# Designing a minibinder against a four-helix bundle

The target is a four helix bundle protein from the FCB group.

Target sequence: MKEELFSYRDLAAYQRSKTLVSEIYGILESFPQKETYALCDQLRRAVISIPSNIAEGMGRVSVKEQIHFIEIAFGSLYEVMCQTELAKDLNYISEAQFKNIEETVRDVAKPLSGLRTKRINLVKGIPEGK

Starting binder: SLKRRLYLYLMFFFKYKIFNGFHPDAMDFFFKIKDKIPSFKSLEELKSLIEEEMPGELDEEAIEEAEEAAEEAAS

Folding the sequences together gives this model.
């Protein structure tokens, strides 16, 4: 197999989103059972969607399709952050757990934004670095 | 609660903007606005900050989508 088939593995956005998945799964241990099919389920689905859509997008030939999947990943990132805010407000997670998750969300957001901007510029014909 | 409604409103607003008119600095604005939510006493304060940070992005369609989605999710 060619290394290019799995090129998403080298992306900071992908690697950091896997870290976010691990961190979210870790905090779910402290959620009450009444949330199993509510906030926990929503958080799991949203956080797994981030690396999944990054990988899906990078497998597409069309740059416009790549942008679409990156945008789906962004939507899920917003969802994870807001649901983590709710978990903190409900006292399901500590301030330390919240701050750690927030930091990782920021660490995913930066390279994910760069992936999108680069592809938008390709569609518009704008040179990299502008 | 009010904070819950504000976070959901913000989430759906940015999800809507991603798919219907993505702003190049959206994520930076999201974090800036999100950090202010604990200080807000009404949805109008959130809307005002969004308009200040992202002038012209609070059109009627975006508002309607975010309010409907946030209310549905909150109920």
């Amino acid at each position: 197999m060619k290394e290019e088939l799995f090129s998403y593995r080298d992306l900071a956005a992908y690697q950091r989103s896997k870290t976010l998945v691990s961190e979210i799964y870790g905090i779910l241990e402290s959620f009450p059972q009444k949330e199993t099919y509510a906030l926990c389920d929503q958080l799991r689905r949203a956080v797994i969607s981030i690396p999944s859509n990054i990988a899906e997008g990078m497998g597409r030939v069309s740059v416009k399709e790549q942008i679409h999947f990156i945008e789906i990943a962004f939507g899920s990132l917003y969802e994870v952050m807001c649901q983590t805010e709710l978990a903190k407000d409900l006292n399901y997670i500590s301030e330390a757990q919240f701050k750690n998750i927030e930091e990782t969300v920021r660490d995913v957001a930066k390279p994910l934004s760069g992936l999108r901007t680069k592809r938008i510029n390709l569609v518009k014909g704008i040179p990299e670095g502008k | 609660s009010l904070k819950r409604r504000l976070y959901l409103y913000l989430m759906f607003f940015f999800k809507y903007k991603i798919f219907n008119g993505f702003h190049p600095d959206a994520m930076d604005f999201f974090f800036k606005i999100k950090d202010k939510i604990p200080s807000f006493k009404s949805l109008e304060e959130l809307k005002s900050l969004i308009e200040e940070e992202m002038p012209g992005e609070l059109d009627e369609e975006a508002i309607e989508e975010a309010e409907e989605a946030a209310e549905e999710a909150a109920s």

All structures and binding outcomes here are computed predictions, and none has been measured.

## Helices 1 and 2 of the binder

The first design makes two binder changes, Ala26Gly and Phe31Met. Ala26 grazes the target's Tyr78, while Phe31 rests on its Met81, Val105 and Arg106. The result is predicted to bind much more tightly and becomes the working design. Met31 keeps those partners and adds target Glu102, while Gly26 still only brushes Tyr78. Smaller residues may let helix 2 settle better, though neither change is tested alone.

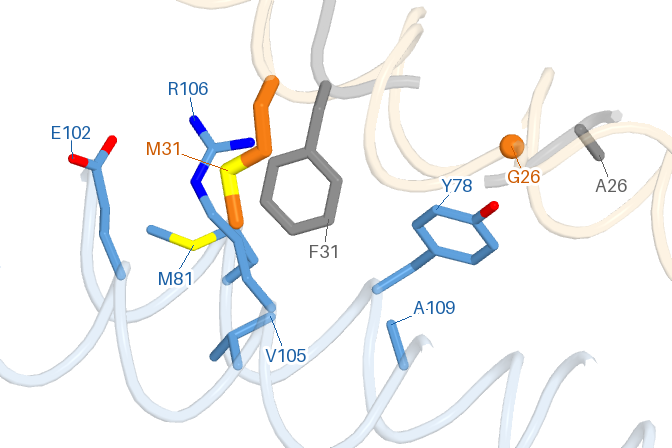
Phe31Met and Ala26Gly near target Tyr78, Met81 and Arg106, with old side chains gray, new ones orange and target residues blue. Here and below, any dashes link polar atoms that lie close in one sampled model; the text follows the consensus of the predictions, so the two can differ.

Next, Phe19Arg replaces a ring lying against target Glu71 and Ile72, and Met31Phe reverses the change beside target Met81. Predicted binding is about the same, so neither is kept. Arg19 hardly reaches Glu71, while Phe31 touches what methionine did. This cautions against crediting Met31 alone for the earlier gain.

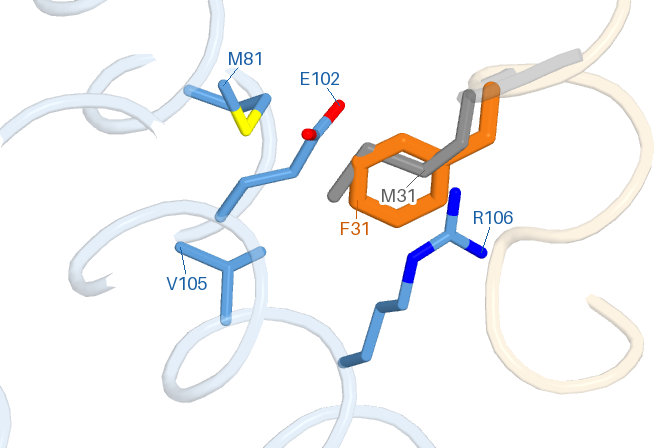
Met31Phe beside target Met81, Glu102, Val105 and Arg106.

Ile18Met comes with Lys34Tyr. Ile18 contacts target Glu71, Phe74 and Arg116, and Lys34 forms salt bridges with target Glu85 and Glu102. This design is predicted to bind much more weakly and is dropped. It has no reliable pose, but tyrosine cannot supply the positive charge those glutamates probably favor.

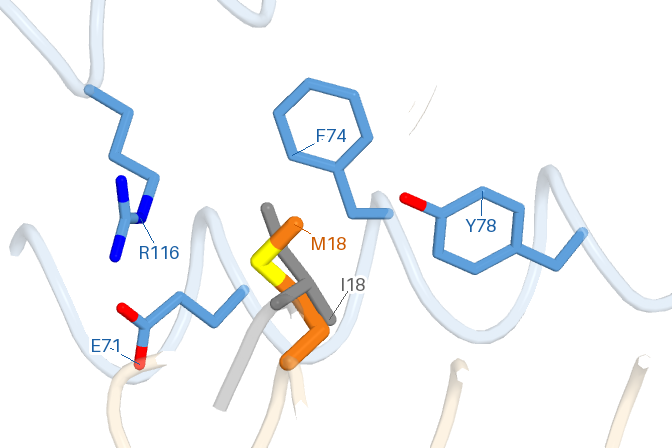
Ile18Met near target Glu71, Phe74, Tyr78 and Arg116.

Another design combines Lys3Arg, Met11Ser, Met27Phe and Glu44Ser. Lys3 pairs with target Asp89, and Glu44 has no steady partner. Met11 covers the target's Tyr78, Glu79 and Cys82, and Met27 its Leu77, Tyr78, Val105 and Ala109. Predicted binding is far weaker, and the changes are discarded. Arg3 keeps the salt bridge, but Ser11 loses Glu79 and Phe27 loses Leu77. Serine may be too short and the ring too rigid for these sites.

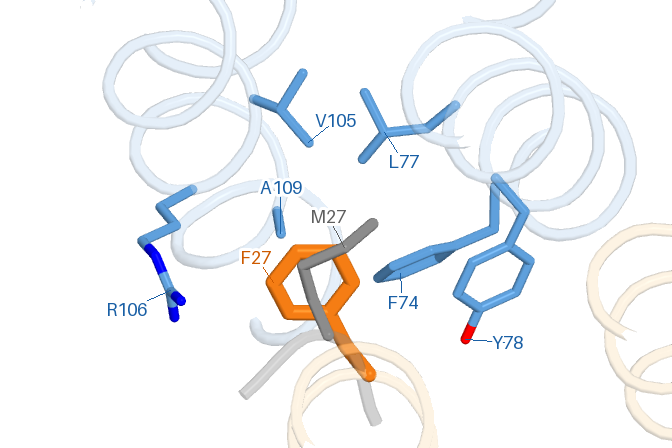
Met27Phe among target Leu77, Tyr78, Val105 and Ala109.

## Charged contacts and the connecting loop

Leu8Gln, Lys15Glu, Asp25Ser and Asp28Tyr follow. Leu8 skims target Cys82 and Asp25 lacks a stable contact, while Lys15 and Asp28 form salt bridges with target Glu79 and Arg106, respectively. The design is predicted to bind far more weakly and is set aside. No dependable pose emerges. Plausibly, losing both bridges is costly, especially if Glu15 repels Glu79.

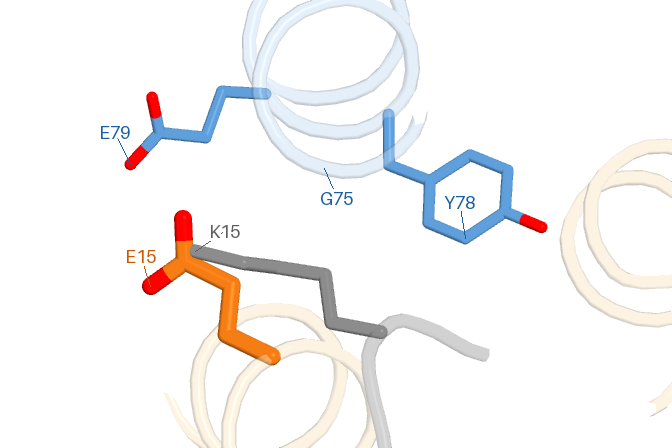
Lys15Glu near target Gly75, Tyr78 and Glu79.

Now come Phe19Met, His23Glu, Phe30Tyr and Lys34Arg. On the target, Phe19 touches Glu71 and Ile72, Phe30 touches Tyr78 and Met81, and Lys34 bridges Glu85 and Glu102. His23, in the loop, has no regular partner. Tighter binding is predicted, making this the working design. Met19 and Tyr30 preserve their contacts, and Arg34 keeps both bridges despite nearing target Arg106. Glu23 adds a salt bridge to target Lys124 and a backbone hydrogen bond with target Arg116. Anchoring the loop may help, but the credit belongs to the set.

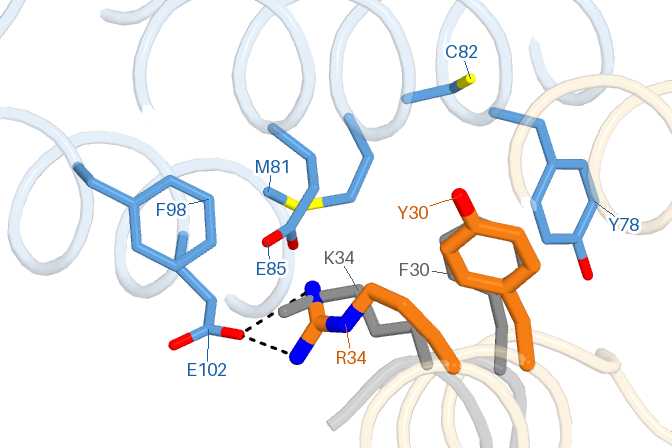
Lys34Arg and Phe30Tyr near target Tyr78, Met81, Glu85 and Glu102.

Lys15Asn, Met19Asn, Met27Trp and Met31Trp replace the partner of target Glu79 and the methionines lying on target Ile72, Leu77 and Met81. This design is predicted to bind much more weakly and is not retained. Its placement is uncertain, so one can only infer that tryptophans crowd the interface while asparagines give up charge and nonpolar surface.

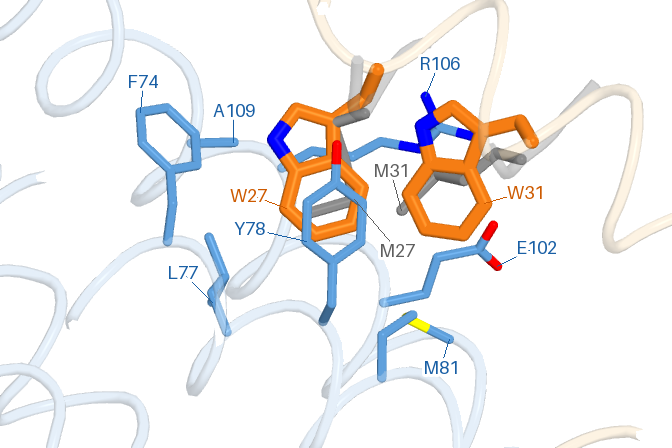
Met27Trp and Met31Trp near target Phe74, Tyr78, Met81 and Arg106.

Near the start of helix 1, Lys3Arg alters the salt-bridge partner of target Asp89, and Arg5Phe alters a residue with no lasting target contact. The pair is predicted to bind more tightly and joins the working design. Yet Arg3 only grazes Asp89, and Phe5 finds no steady partner. The contacts do not explain this gain.

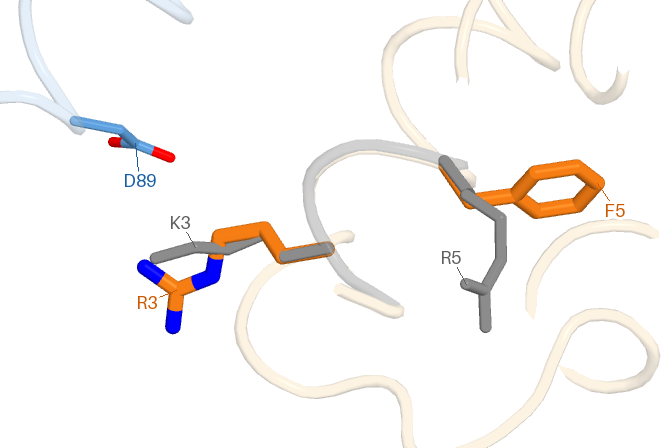
Lys3Arg and Arg5Phe, shown with target Asp89.

Phe22Tyr and Phe40Leu both lie in loops. Phe22 makes a backbone hydrogen bond with target Arg116, while Phe40 has no consistent contact. Predicted binding is essentially unchanged, and the working design stays. Tyr22 retains the bond, which probably depends little on the ring, and Leu40 remains uninvolved.

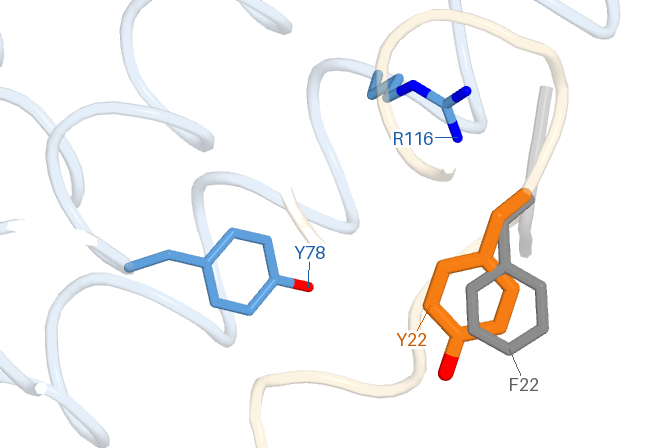
Phe22Tyr near target Tyr78 and Arg116.

Phe14Pro and Pro24Met alter a helix 1 residue resting on target Tyr78 and a loop residue touching target Ser113 and Thr117. Much weaker binding is predicted, and both are dropped. The binder finds no convincing pose. Proline lacks the backbone hydrogen a helix needs, so Pro14 may distort helix 1, though Met24 could also contribute.

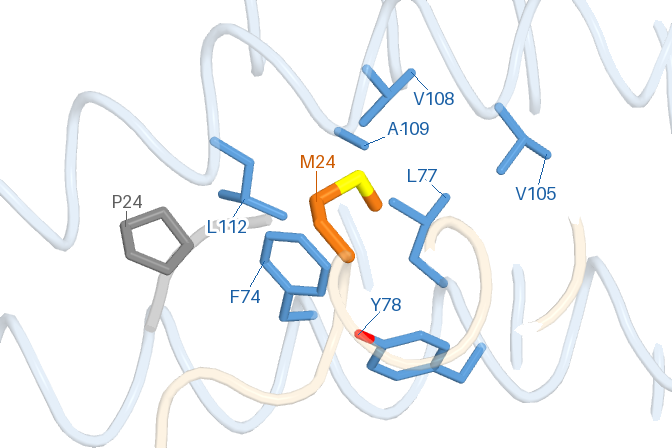
Pro24Met near target Phe74, Leu77 and Tyr78, with the variant laid onto the earlier design's pose.

## The surface around target Tyr78 and Met81

Met11Phe, Phe22Ile, Met31Phe and Arg34Ser arrive together. The methionines lie on target Cys82 and Met81, respectively, Phe22 bonds with target Arg116, and Arg34 pairs with target Glu85 and Glu102. The design is predicted to bind more weakly and is left behind. Phe11 and Ile22 keep their partners, but Phe31 loses target Val105, Ser34 makes neither bridge, and binder Lys15 parts from target Glu79. The lost charge pairs are a likely cause.

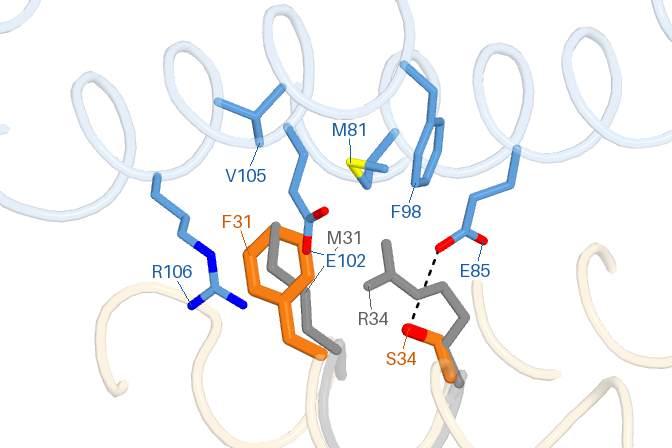
Met31Phe and Arg34Ser near target Met81, Glu85, Glu102 and Val105.

Lys15Arg accompanies Met27Ile. Lys15 touches the target's Gly75, Tyr78 and Glu79, while Met27 now reaches its Phe74, Leu77, Tyr78, Val105 and Ala109. Predicted binding weakens, so the working design stands. Arg15 keeps the salt bridge but packs less widely, and Ile27 misses Phe74 and Leu77. A branched side chain may lack the necessary reach.

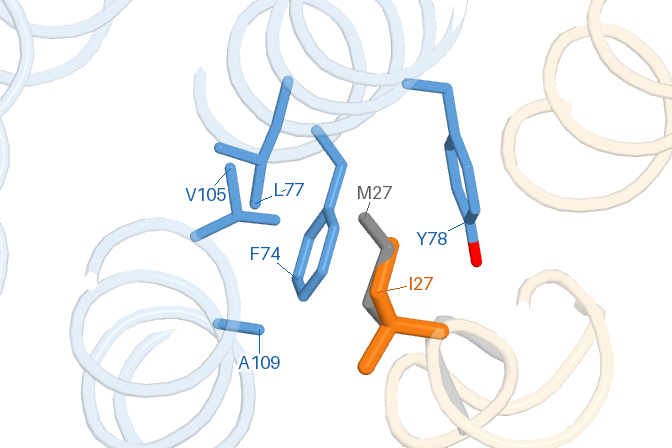
Met27Ile among target Phe74, Leu77, Tyr78, Val105 and Ala109.

Met27Leu alters the same nonpolar contact, while Arg34Val replaces the residue bridging target Glu85 and Glu102. This pair is predicted to bind more weakly and is not adopted. Leu27 also misses target Phe74 and Leu77, and Val34 has no steady contact. Either loss could be responsible.

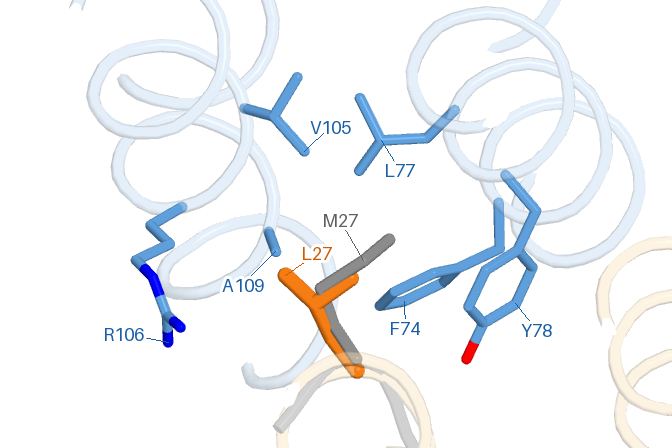
Met27Leu among target Phe74, Leu77, Tyr78 and Arg106.

The next design carries Phe14Met, Phe22Tyr, Glu44Asp and Ile63Val. Phe14 leans on target Tyr78 and Phe22 bonds with target Arg116, while the others have no persistent contacts. It is predicted to bind about as tightly, and nothing is carried forward. Met14 and Tyr22 preserve those interactions, suggesting that both positions tolerate some variation.

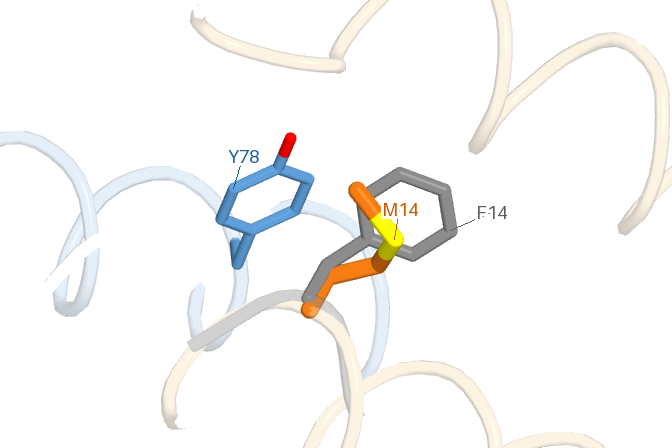
Phe14Met beside target Tyr78.

Tyr7Asn, Phe14Met, Asp28Tyr and Met31Trp span both helices. On the target, Tyr7 covers Glu85 and Leu86, Phe14 touches Tyr78, Asp28 pairs with Arg106, and Met31 lies over Met81 and Val105. The design is predicted to bind far more weakly and is discarded. Met14 and Trp31 keep their partners, but Asn7 only skims Cys82 and Glu85, and Tyr28 disengages. Lost packing and a lost salt bridge may explain the drop, and tryptophan's bulk may add to it.

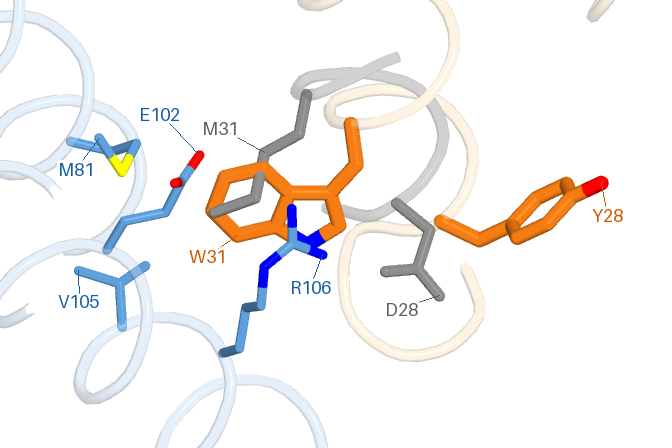
Met31Trp and Asp28Tyr near target Met81, Glu102, Val105 and Arg106.

Phe14Met appears again with Pro24Gly, Asp28Glu and Glu53Val. Phe14 touches target Tyr78, Pro24 meets target Ser113 and Thr117, Asp28 pairs with target Arg106, and Glu53 has no fixed partner. The combination is predicted to bind more tightly and becomes the working design. Met14 and Glu28 keep their partners, while Gly24 and Val53 make no steady contacts. Binder Ile18 gains packing on target Glu71, and binder Glu23 on target Ile120. A more flexible loop might help, but similar contacts appeared with Phe22Tyr and Phe40Leu without benefit, so the cause is unclear.

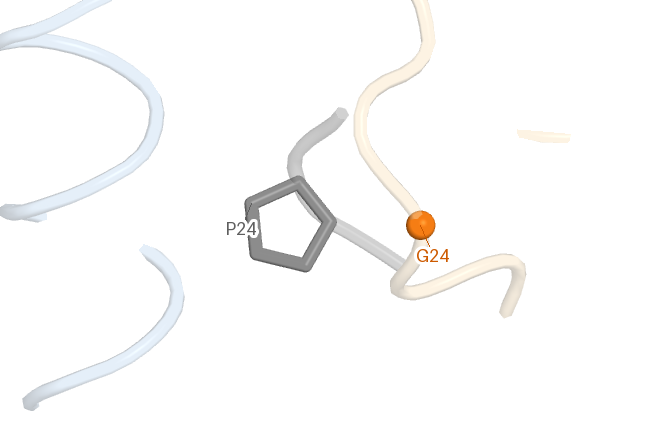
Pro24Gly, with the old binder laid onto the new pose and no target residue close enough to draw.

## What the target wants from a binder

This last working design is the best overall and is predicted to bind much more tightly than the starting binder.

Final binder: SLRRFLYLYLMFFMKYKIMNGFEGDGMEFYMKIRDKIPSFKSLEELKSLIEEVMPGELDEEAIEEAEEAAEEAAS

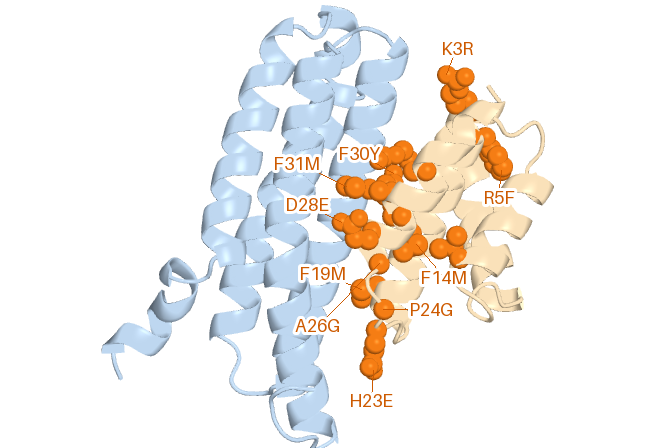
The final complex, with the target pale blue, the binder pale orange and side chains that differ from the start as orange spheres.

The predictions favor a largely nonpolar face around target Tyr78 and Met81, built from binder Met11, Met14, Ile18, Met27, Tyr30 and Met31, with Tyr7 and Met19 at its edges. Position 27 appears to need methionine's long, flexible reach toward target Phe74 and Leu77. Positions 14 and 31 accept methionine or phenylalanine, and the best design has glycine at 24 and 26.

Around this face, the predictions favor complementary charges: binder Lys15 for target Glu79, lysine or arginine at 34 for target Glu85 and Glu102, an acid at 28 for target Arg106, and binder Glu23 for target Lys124.

They argue against removing those charges, shrinking positions 7 or 11, placing branched or aromatic residues at 27, or putting tryptophan at 31 or proline within helix 1. Every design combines several changes, so these preferences remain inferences.